# Mutating an antibody Fv against a bacterial cupin domain-containing protein

The target, a bacterial cupin domain-containing protein: MQDSFIKLTDFDKSAIYLTDYSGFSEWERHPAGDELVHVIEGETTLVLLNDGIESKNKLLSGEFLVVPQGVWHRFESPKGLKVLTITPPPTEHSIIKPG

The starting Fv, with heavy (HC) and light (LC) chains each numbered sequentially: VH: QVQLVQSGAEVKKPGSSVKVSCKASGGLLSSQVIGWVRQAPGQGLEWVGSVLLSSGTPNYARKFQGRVTITADKSSNIAYMELTSLRFEDTAVYYCARVLRLFRPDSSSSIPLGMDVWGQGTTVTVSS VL: QSALTQPPSASGSPGQSVTISCTGTYNDVRGLDFVSWYQQHAGKVPKLMIFEDSRRASGVPDRFSGSKSGNTASLTVSGLQAEDEADYYCSSPGNNRKTLVFGGGTKLTVL

A model of the two together, with the target as the first chain:
């Protein structure tokens, strides 16, 4: 199975991505800056880790959230998600919950 | 809410083929993966393969490679599993189910986490 | 994983706890991967109970819990009820992480 974020364009020190997927992302963080997460269609629960404590943020179509620099986060989207992000490289990944 | 409805029971002769359908409805379906699992009488669950609905890209268990074809009709959200050269031991209930995935951006693959929404099952009986 | 081993049966009395094990093959490349658990009543379709080792699926009561330590995953059913009598299967990604492998199943009897 092949799924990936599609880079639409560069934007300052970041890039704009669009993807269409269902399921759960790995944990990610972006040490160089903040990330915009904007739900185009479907829904997600965006889980942020703050000092090891999960903060669950439900986002419906049309809604957005800013993930602060360096904060580990995960998308939980079993019902399906089309999402636009503005993401500064590099991205750090973890299959296992950090901490 | 995603729902999966399968085609009806089949009785087939050895050497023939069977094609089972699985229609998905509800929710945002384009990125969903449909997996196929079978269960022979009195036996456990066995993975057959899967398909991504949007692309029709399949994945097959090694045991079935060469005999199974799994496809998807993107316009109707129907997945199909066709098994050829049927044998008596292919007698089973065949289930489709939605595969929950760990999505990894920048990867050519995702990791299956489990199957949460199941079709009702299709009994395939191979009998002479 | 190439194979998952479960005990063929388990039993307990109402109100008790029972634990069902699921052990991966020691010679697999990465050991036991993410584990999911399924409940199947006789003649019914399987139902996902646990995934990602310990996460309950939607609508599953918290008396069902999952854990993993080393190469063994466990499903624990506490406060055992008659309706918990069913077959239970564990599952984990295969070695290429493109397929699922299932354990042979455990028949849980409530005495």
């Amino acid at each position: 199975m092949q799924d990936s974020f599609i880079k639409l364009t560069d934007f300052d020190k970041s890039a704009i991505y669009l993807t269409d997927y269902s399921g759960f992302s790995e944990w990610e963080r972006h040490p160089a800056g903040d990330e915009l997460v904007h739900v185009i269609e479907g829904e997600t629960t965006l889980v942020l880790l703050n000092d090891g404590i999960e903060s669950k943020n439900k986002l419906l179509s049309g809604e957005f959230l800013v993930v602060p620099q360096g904060v580990w986060h995960r998308f939980e989207s079993p019902k399906g998600l089309k999402v636009l992000t503005i993401t500064p490289p590099p991205t750090e990944h973890s299959i296992i919950k950090p901490g | 809410q995603v729902q999966l409805v399968q085609s009806g029971a089949e009785v087939k002769k050895p050497g023939s083929s069977v094609k089972v359908s699985c229609k998905a409805s509800g929710g945002l379906l384009s990125s969903q993966v449909i997996g196929w699992v079978r269960q022979a009488p009195g036996q456990g669950l066995e993975w057959v393969g899967s398909v991504l609905l949007s692309s029709g890209t399949p994945n097959y268990a090694r045991k079935f490679q060469g005999r199974v074809t799994i496809t998807a009709d993107k316009s109707s959200n129907i997945a199909y599993m066709e098994l050829t050269s049927l044998r008596f031991e292919d007698t089973a209930v065949y289930y489709c189910a939605r595969v929950l995935r760990l999505f990894r951006p920048d990867s050519s693959s995702s990791i299956p986490l489990g199957m949460d929404v199941w079709g009702q099952g299709t009994t395939v009986t191979v009998s002479s | 994983q190439s194979a998952l081993t479960q005990p063929p049966s388990a039993s307990g009395s109402p109100g008790q706890s029972v634990t069902i094990s699921c052990t991966g093959t020691y010679n697999d490349v990465r050991g036991l991967d993410f584990v999911s658990w399924y409940q199947q009543h006789a003649g019914k379709v399987p139902k996902l109970m646990i995934f990602e080792d310990s996460r309950r699926a939607s609508g599953v009561p918290d008396r069902f819990s999952g854990s993993k330590s080393g190469n063994t995953a466990s499903l624990t059913v506490s406060g055992l009820q008659a309706e918990d009598e069913a077959d239970y299967y564990c599952s984990s990604p295969g070695n290429n992480r493109k397929t699922l492998v299932f354990g042979g199943g455990t028949k849980l009897t409530v005495l």

All structures and binding outcomes here come from computational prediction, not from measurement.

## Round 1: HC Ser31→Lys

HC Ser31, in CDR-H1, lies against target Tyr21 and Ser22 and hydrogen-bonds to their backbone. The variant is predicted to bind about as well as its parent, the starting Fv, which stays. Lysine gives up those side-chain bonds but reaches the backbone of target Gln2 and packs on Asp20 and Tyr21, apparently an even trade.

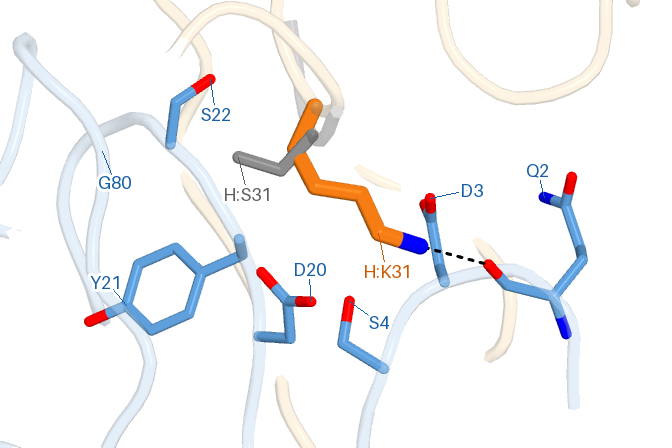
HC Ser31→Lys near target Gln2, Asp20, Tyr21 and Ser22, with the old side chain gray, the new one orange and target residues blue. Only one of the repeated predictions is pictured each time, with dashes for its possible hydrogen bonds; the text goes by what most predictions agree on, which may be fewer bonds.

## Round 2: HC Leu100→Met/Leu102→Phe/Ser109→Gly

In CDR-H3, both leucines touch target Phe24, and HC Leu102 also meets Ser25 and Ile95. HC Ser109 has no steady contact. The modeled complex is destabilized, so the parent stays. Methionine keeps Phe24, phenylalanine shifts from Phe24 toward Glu26, and HC Pro105 loses target Phe5. The loop seems to sit differently, though no one mutation can be blamed.

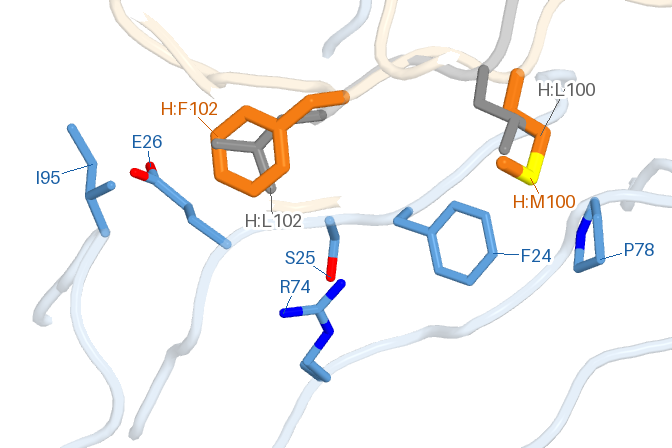
HC Leu100→Met/Leu102→Phe near target Phe24, Ser25, Glu26 and Ile95.

## Round 3: HC Ser31→Thr/Leu102→Gln/Pro105→Phe

HC Ser31 and Leu102 make the contacts just described, while HC Pro105 touches only target Phe5. The variant's predicted grip is tighter, and it becomes the parent.

Threonine hydrogen-bonds to target Ser22 and packs on Asp3, Asp20 and Tyr21. Glutamine adds a hydrogen bond to the target's Ile95 backbone. Phenylalanine spreads across target Phe5, Thr19, Tyr21, Ser25, Glu28 and Phe75. Filling that aromatic-rich site plausibly helps, but this round cannot apportion the credit.

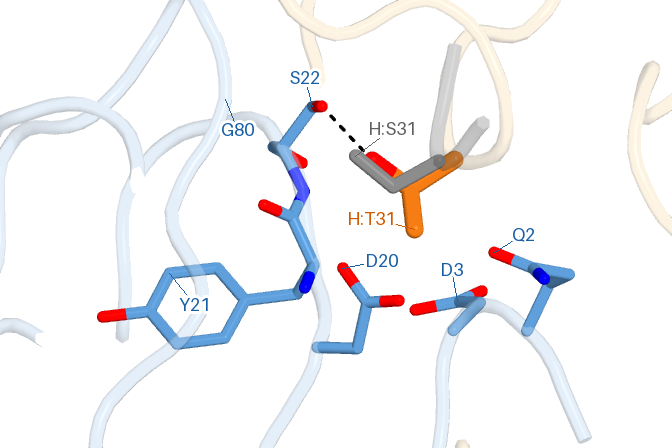
HC Ser31→Thr near target Asp3, Asp20, Tyr21 and Ser22.

## Round 4: HC Leu28→Phe

HC Leu28, in CDR-H1, rests on target Glu41, Gly80 and Leu81, with a backbone hydrogen bond to Lys79. Against the parent, the prediction is a tie, and the mutation is dropped. The ring covers the same three residues without the backbone bond, so extra bulk seems to buy nothing.

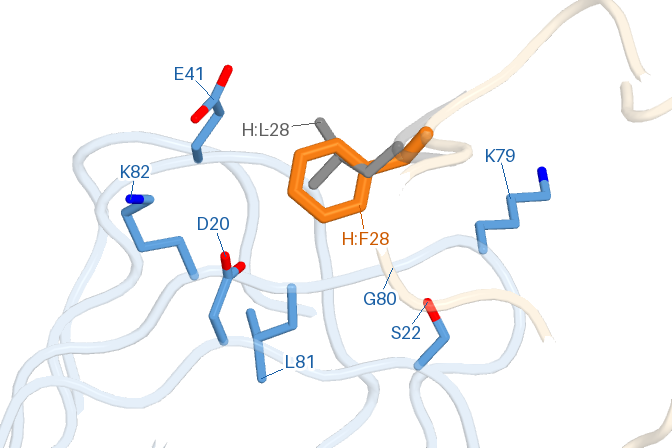
HC Leu28→Phe near target Glu41, Lys79, Gly80 and Leu81.

## Round 5: HC Thr31→Asn/Phe103→Pro/Arg104→Thr

HC Thr31 bonds to target Ser22. HC Phe103 lies along target Tyr21 through Ser25, pairing its backbone with Phe24 and Glu26, and HC Arg104 forms a salt bridge with Glu26. The variant looks like a far worse binder in the prediction and is discarded.

No reliable pose emerges, so the new contacts are unknown. Proline lacks the amide hydrogen used in strand pairing and threonine cannot form the salt bridge, either of which could contribute.

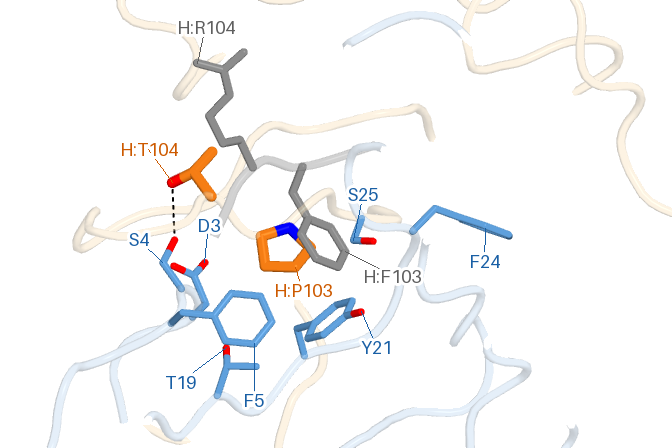
HC Phe103→Pro/Arg104→Thr near target Tyr21, Phe24 and Ser25.

## Round 6: HC Thr31→Gly/Gln102→Leu/Phe105→Pro

These positions hold the bonds to target Ser22 and Ile95 and the ring packed among Phe5, Tyr21 and Phe75. When the mutations are modeled, the complex is severely destabilized, and the parent stands. Glycine keeps only a backbone bond to Ser22, leucine loses Ile95, and proline touches just target His93. The combined loss of packing and hydrogen bonds is the likely cause.

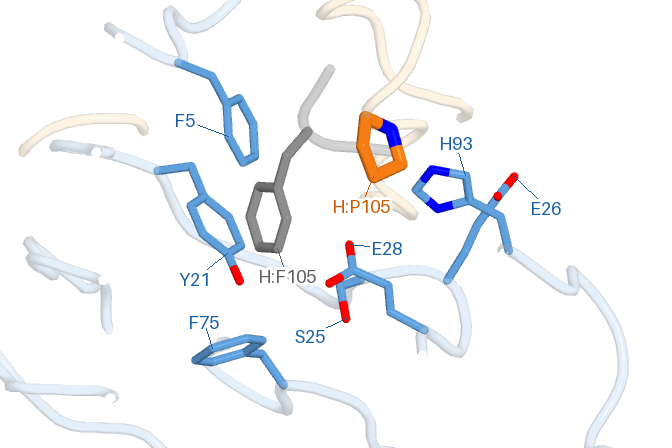
HC Phe105→Pro near target Phe5, Tyr21, Phe75 and His93.

## Round 7: HC Leu52→Arg

HC Leu52, in CDR-H2, packs against target Asp3. The computed grip is no tighter or looser, so leucine stays. Arginine does form a salt bridge with Asp3, but near the target's N-terminus such a pair may barely repay the cost of shedding water.

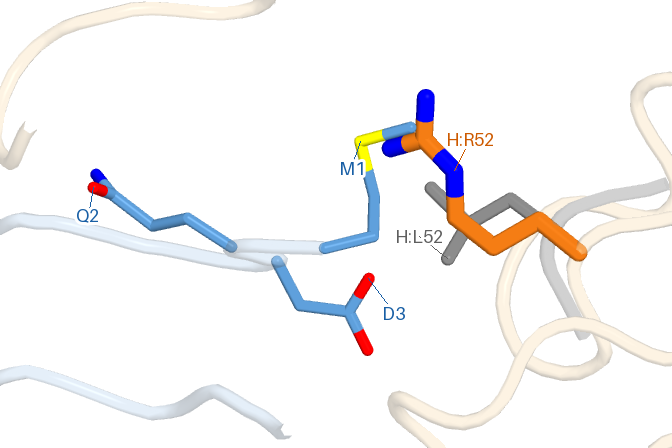
HC Leu52→Arg near target Met1, Gln2 and Asp3.

## Round 8: HC Arg98→Ala

HC Arg98, at the base of CDR-H3, hydrogen-bonds to the backbone of target Pro78. Compared with the parent, predicted binding is weaker, and alanine is rejected. It makes no steady contact, and HC Gln32 loses its bonds to target Ser22 and Pro78. Truncating this side chain may leave CDR-H1 less well supported.

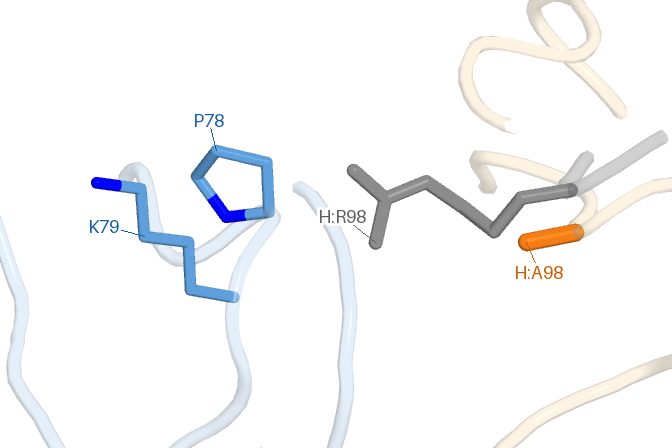
HC Arg98→Ala near target Pro78 and Lys79.

## Round 9: HC Asp106→Gly

HC Asp106, in CDR-H3, sits against target Phe5. The variant is predicted to be a better binder and becomes the parent. The glycine backbone hydrogen-bonds to target Tyr21, and HC Arg101 regains a bond to the Ser22 backbone. Glycine probably lets the loop settle closer while removing a carboxylate from a hydrophobic surface.

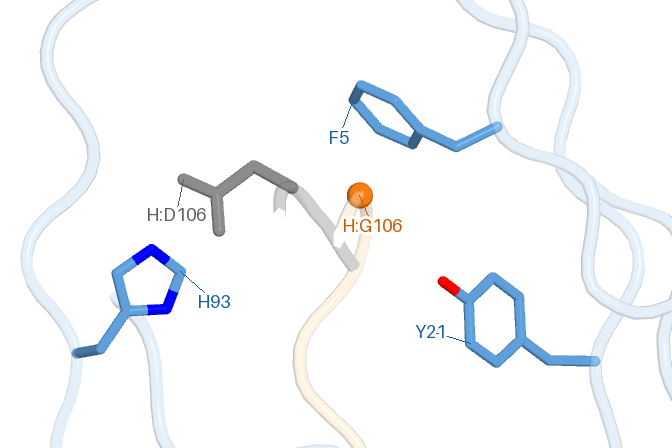
HC Asp106→Gly near target Phe5, Tyr21 and His93.

## Round 10: HC Gly106→His/Ile111→Glu/Leu113→Ile

HC Gly106 bonds to target Tyr21, HC Ile111 grazes Ile95, and HC Leu113 packs on Phe24. The modeled complex is much less stable, and the mutations are dropped.

Histidine reaches target Phe5, Tyr17 and Thr91 but forfeits the Tyr21 bond. Glutamate finds no steady partner, isoleucine only brushes Phe24, and HC Gln102 lets go of Ile95. The new contacts apparently cannot offset these scattered losses.

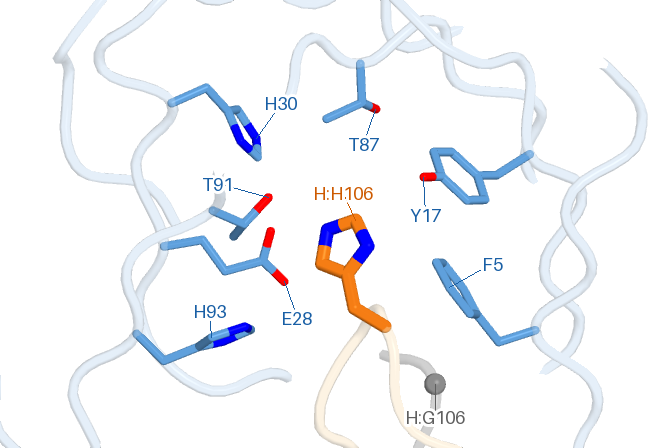
HC Gly106→His near target Phe5, Tyr17 and Thr91.

## Round 11: HC Leu52→Thr

HC Leu52 still lies against target Asp3. The predicted grip is unchanged, and so is the parent. Threonine merely skims target Gln2. With leucine, arginine and threonine faring alike, this position seems to contribute little.

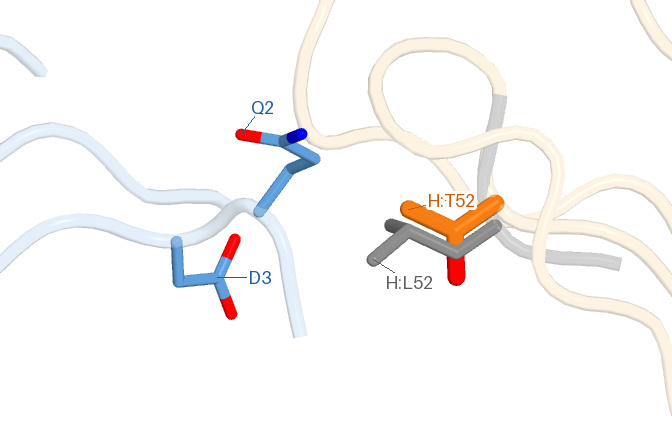
HC Leu52→Thr near target Gln2 and Asp3.

## Round 12: HC Pro58→Ala

HC Pro58, in CDR-H2, makes no lasting contact with the target. Variant and parent are computed to be equivalent, so proline stays. Alanine does not reach the target either, which probably explains the tie.

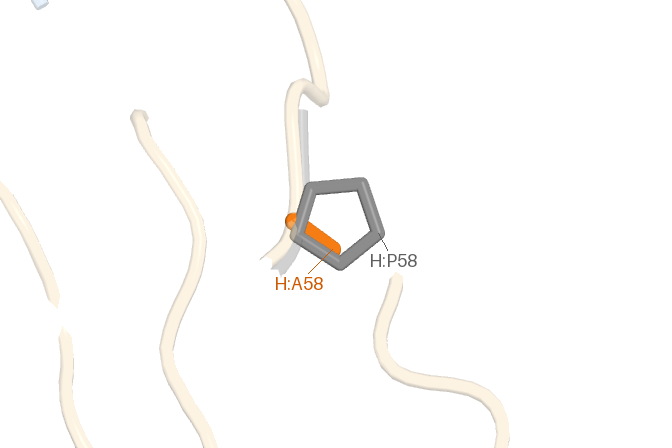
HC Pro58→Ala, with no target residue close enough to be drawn.

## Round 13: HC Phe105→Leu

HC Phe105 contacts target Phe5, Thr19, Tyr21, Ser25, Glu28 and Phe75. The leucine variant is expected to be a worse binder and is set aside. Only the Tyr21 and Phe75 contacts survive. This single mutation suggests that hydrophobicity is not enough, and that the site rewards a broad, flat ring.

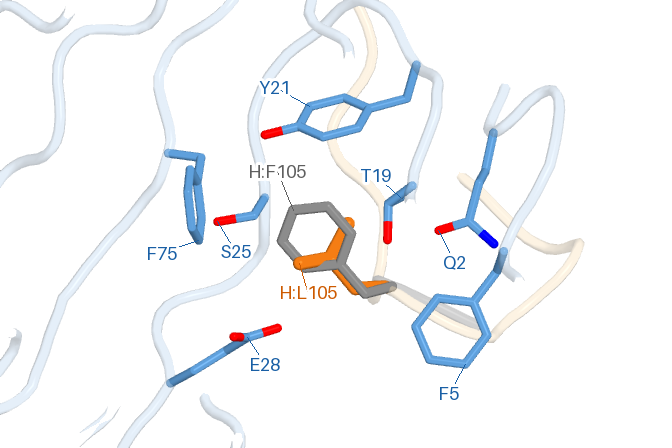
HC Phe105→Leu near target Phe5, Thr19, Tyr21 and Phe75.

## Round 14: HC Arg98→Glu

HC Arg98 packs on target Pro78 and bonds to its backbone. With glutamate modeled, the complex is stabilized, and this variant becomes the parent.

The contacts do not explain the gain, since glutamate hardly touches Pro78. Unlike alanine, it leaves the bond from HC Gln32 to Pro78 intact, and its charge might suit nearby target Lys79, although no salt bridge appears. The arginine's own hydrogen bond seems dispensable.

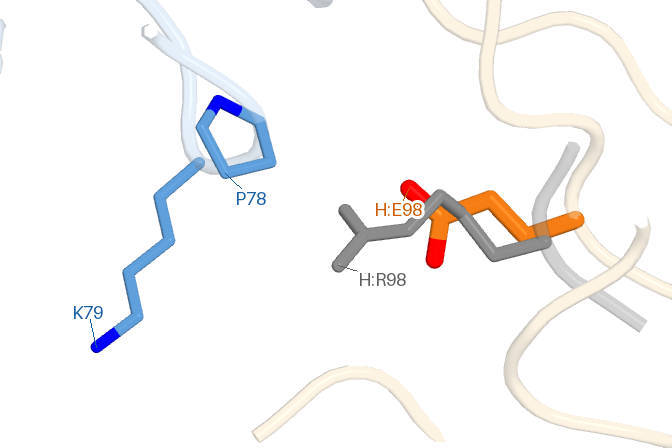
HC Arg98→Glu near target Pro78 and Lys79.

## Round 15: HC Arg101→Asp

HC Arg101, in CDR-H3, forms a salt bridge with target Asp3, bonds to the Ser22 backbone and pairs its own backbone with Phe24. The predicted grip is far looser, so arginine stays. Aspartate keeps only the backbone pairing. It probably pays twice, losing both side-chain interactions and bringing negative charge toward Asp3.

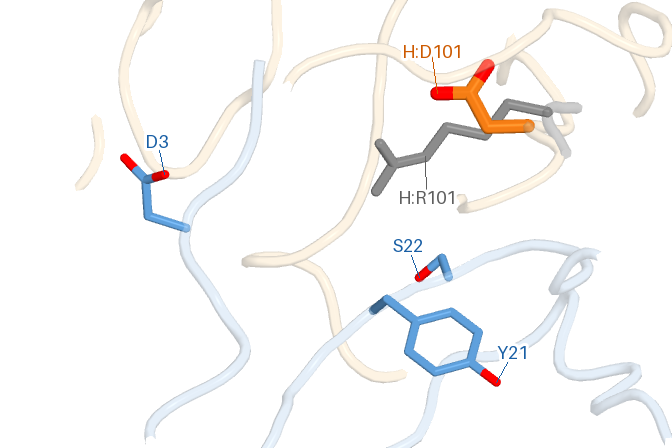
HC Arg101→Asp near target Asp3, Tyr21 and Ser22.

## Round 16: HC Arg101→His/Gly106→Phe/LC Glu52→Thr

HC Arg101 engages target Asp3 and Ser22, and HC Gly106 bonds to Tyr21. LC Glu52, in CDR-L2, forms a salt bridge with target Arg74. Relative to the parent, computed binding is weaker, and the variant is dropped.

Both salt bridges and the Tyr21 bond disappear. Phenylalanine finds target Phe5, Ile6 and Tyr17, and HC Gln102 picks up Arg74, which may compensate in part. The individual effects cannot be separated.

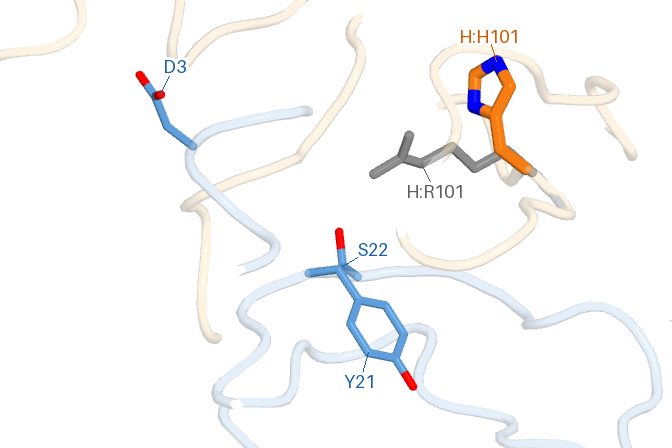
HC Arg101→His near target Asp3, Tyr21 and Ser22.

## Round 17: LC Glu52→Gln

LC Glu52 pairs with target Arg74, and the mutation keeps its shape while removing its charge. The variant is predicted to be a far worse binder, so glutamate stays. Glutamine still hydrogen-bonds to Arg74, but several CDR-H3 contacts slip. Charge itself seems to matter, perhaps because LC Arg55 sits close to target Lys56 and Arg74, and the glutamate offsets that crowding of positive charge.

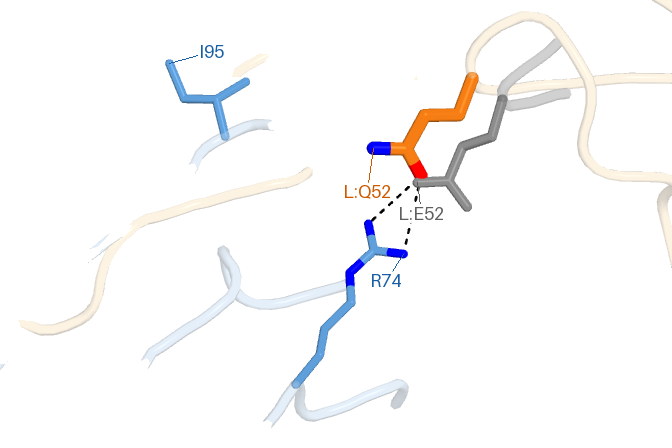
LC Glu52→Gln near target Arg74 and Ile95.

## Round 18: HC Arg104→Glu

HC Arg104 packs on target Glu26 and His93 and forms a salt bridge with Glu26. The modeled complex is strongly destabilized, and the parent is kept. Glutamate touches the same residues but sets one carboxylate beside another, so attraction most likely turns to repulsion.

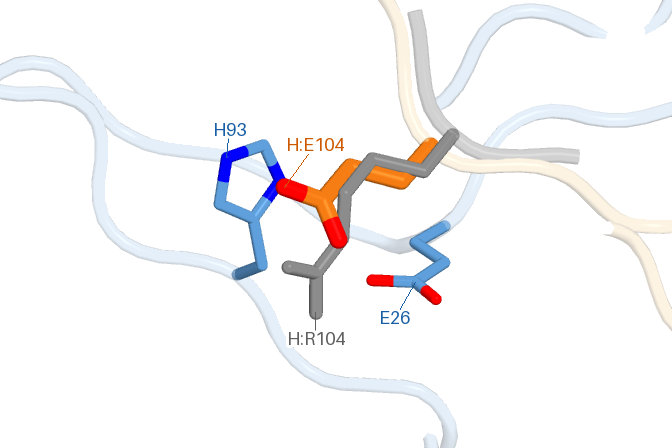
HC Arg104→Glu near target Glu26 and His93.

## The final design

The best design is the round 14 variant, carrying HC Ser31→Thr/Arg98→Glu/Leu102→Gln/Pro105→Phe/Asp106→Gly. It is predicted to bind far better than the starting Fv, with a confidently modeled interface.

Its sequence: VH: QVQLVQSGAEVKKPGSSVKVSCKASGGLLSTQVIGWVRQAPGQGLEWVGSVLLSSGTPNYARKFQGRVTITADKSSNIAYMELTSLRFEDTAVYYCAEVLRQFRFGSSSSIPLGMDVWGQGTTVTVSS VL: QSALTQPPSASGSPGQSVTISCTGTYNDVRGLDFVSWYQQHAGKVPKLMIFEDSRRASGVPDRFSGSKSGNTASLTVSGLQAEDEADYYCSSPGNNRKTLVFGGGTKLTVL

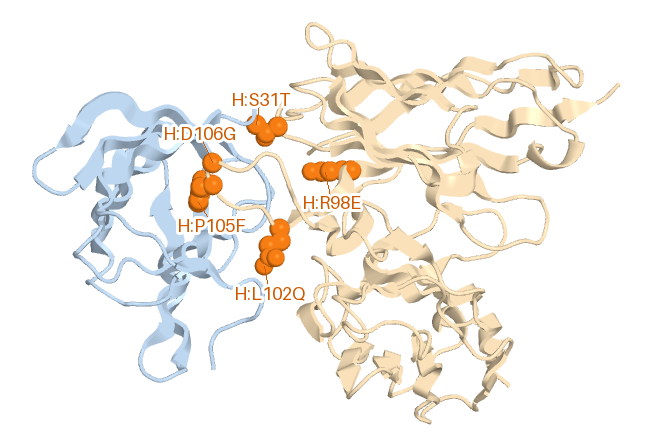
The final complex, with the target pale blue, the binder pale orange and side chains that differ from the start as orange spheres.

## What this target wants from a binder

The predictions favor a CDR-H3 that pairs its backbone with target Phe24 and Glu26 through HC Arg101 and Phe103. They favor an aromatic ring at HC 105, among target Phe5, Tyr21 and Phe75, followed by glycine at HC 106. Three charge pairs appear central: HC Arg101 with target Asp3, HC Arg104 with target Glu26, and LC Glu52 with target Arg74.

HC Thr31 and Gln102 supply hydrogen bonds and HC Leu113 covers target Phe24, though none of these was tested alone. Glutamate is preferred at HC 98 for reasons that remain unclear, while the substitutions tried at HC 28, 52 and 58 make little difference.

The models argue against acidic residues at HC 101 or 104, neutralizing LC 52, shrinking HC 105 and truncating HC 98 to alanine. Proline at HC 103 and bulk at HC 106 are also suspect, but only on the evidence of combined mutations.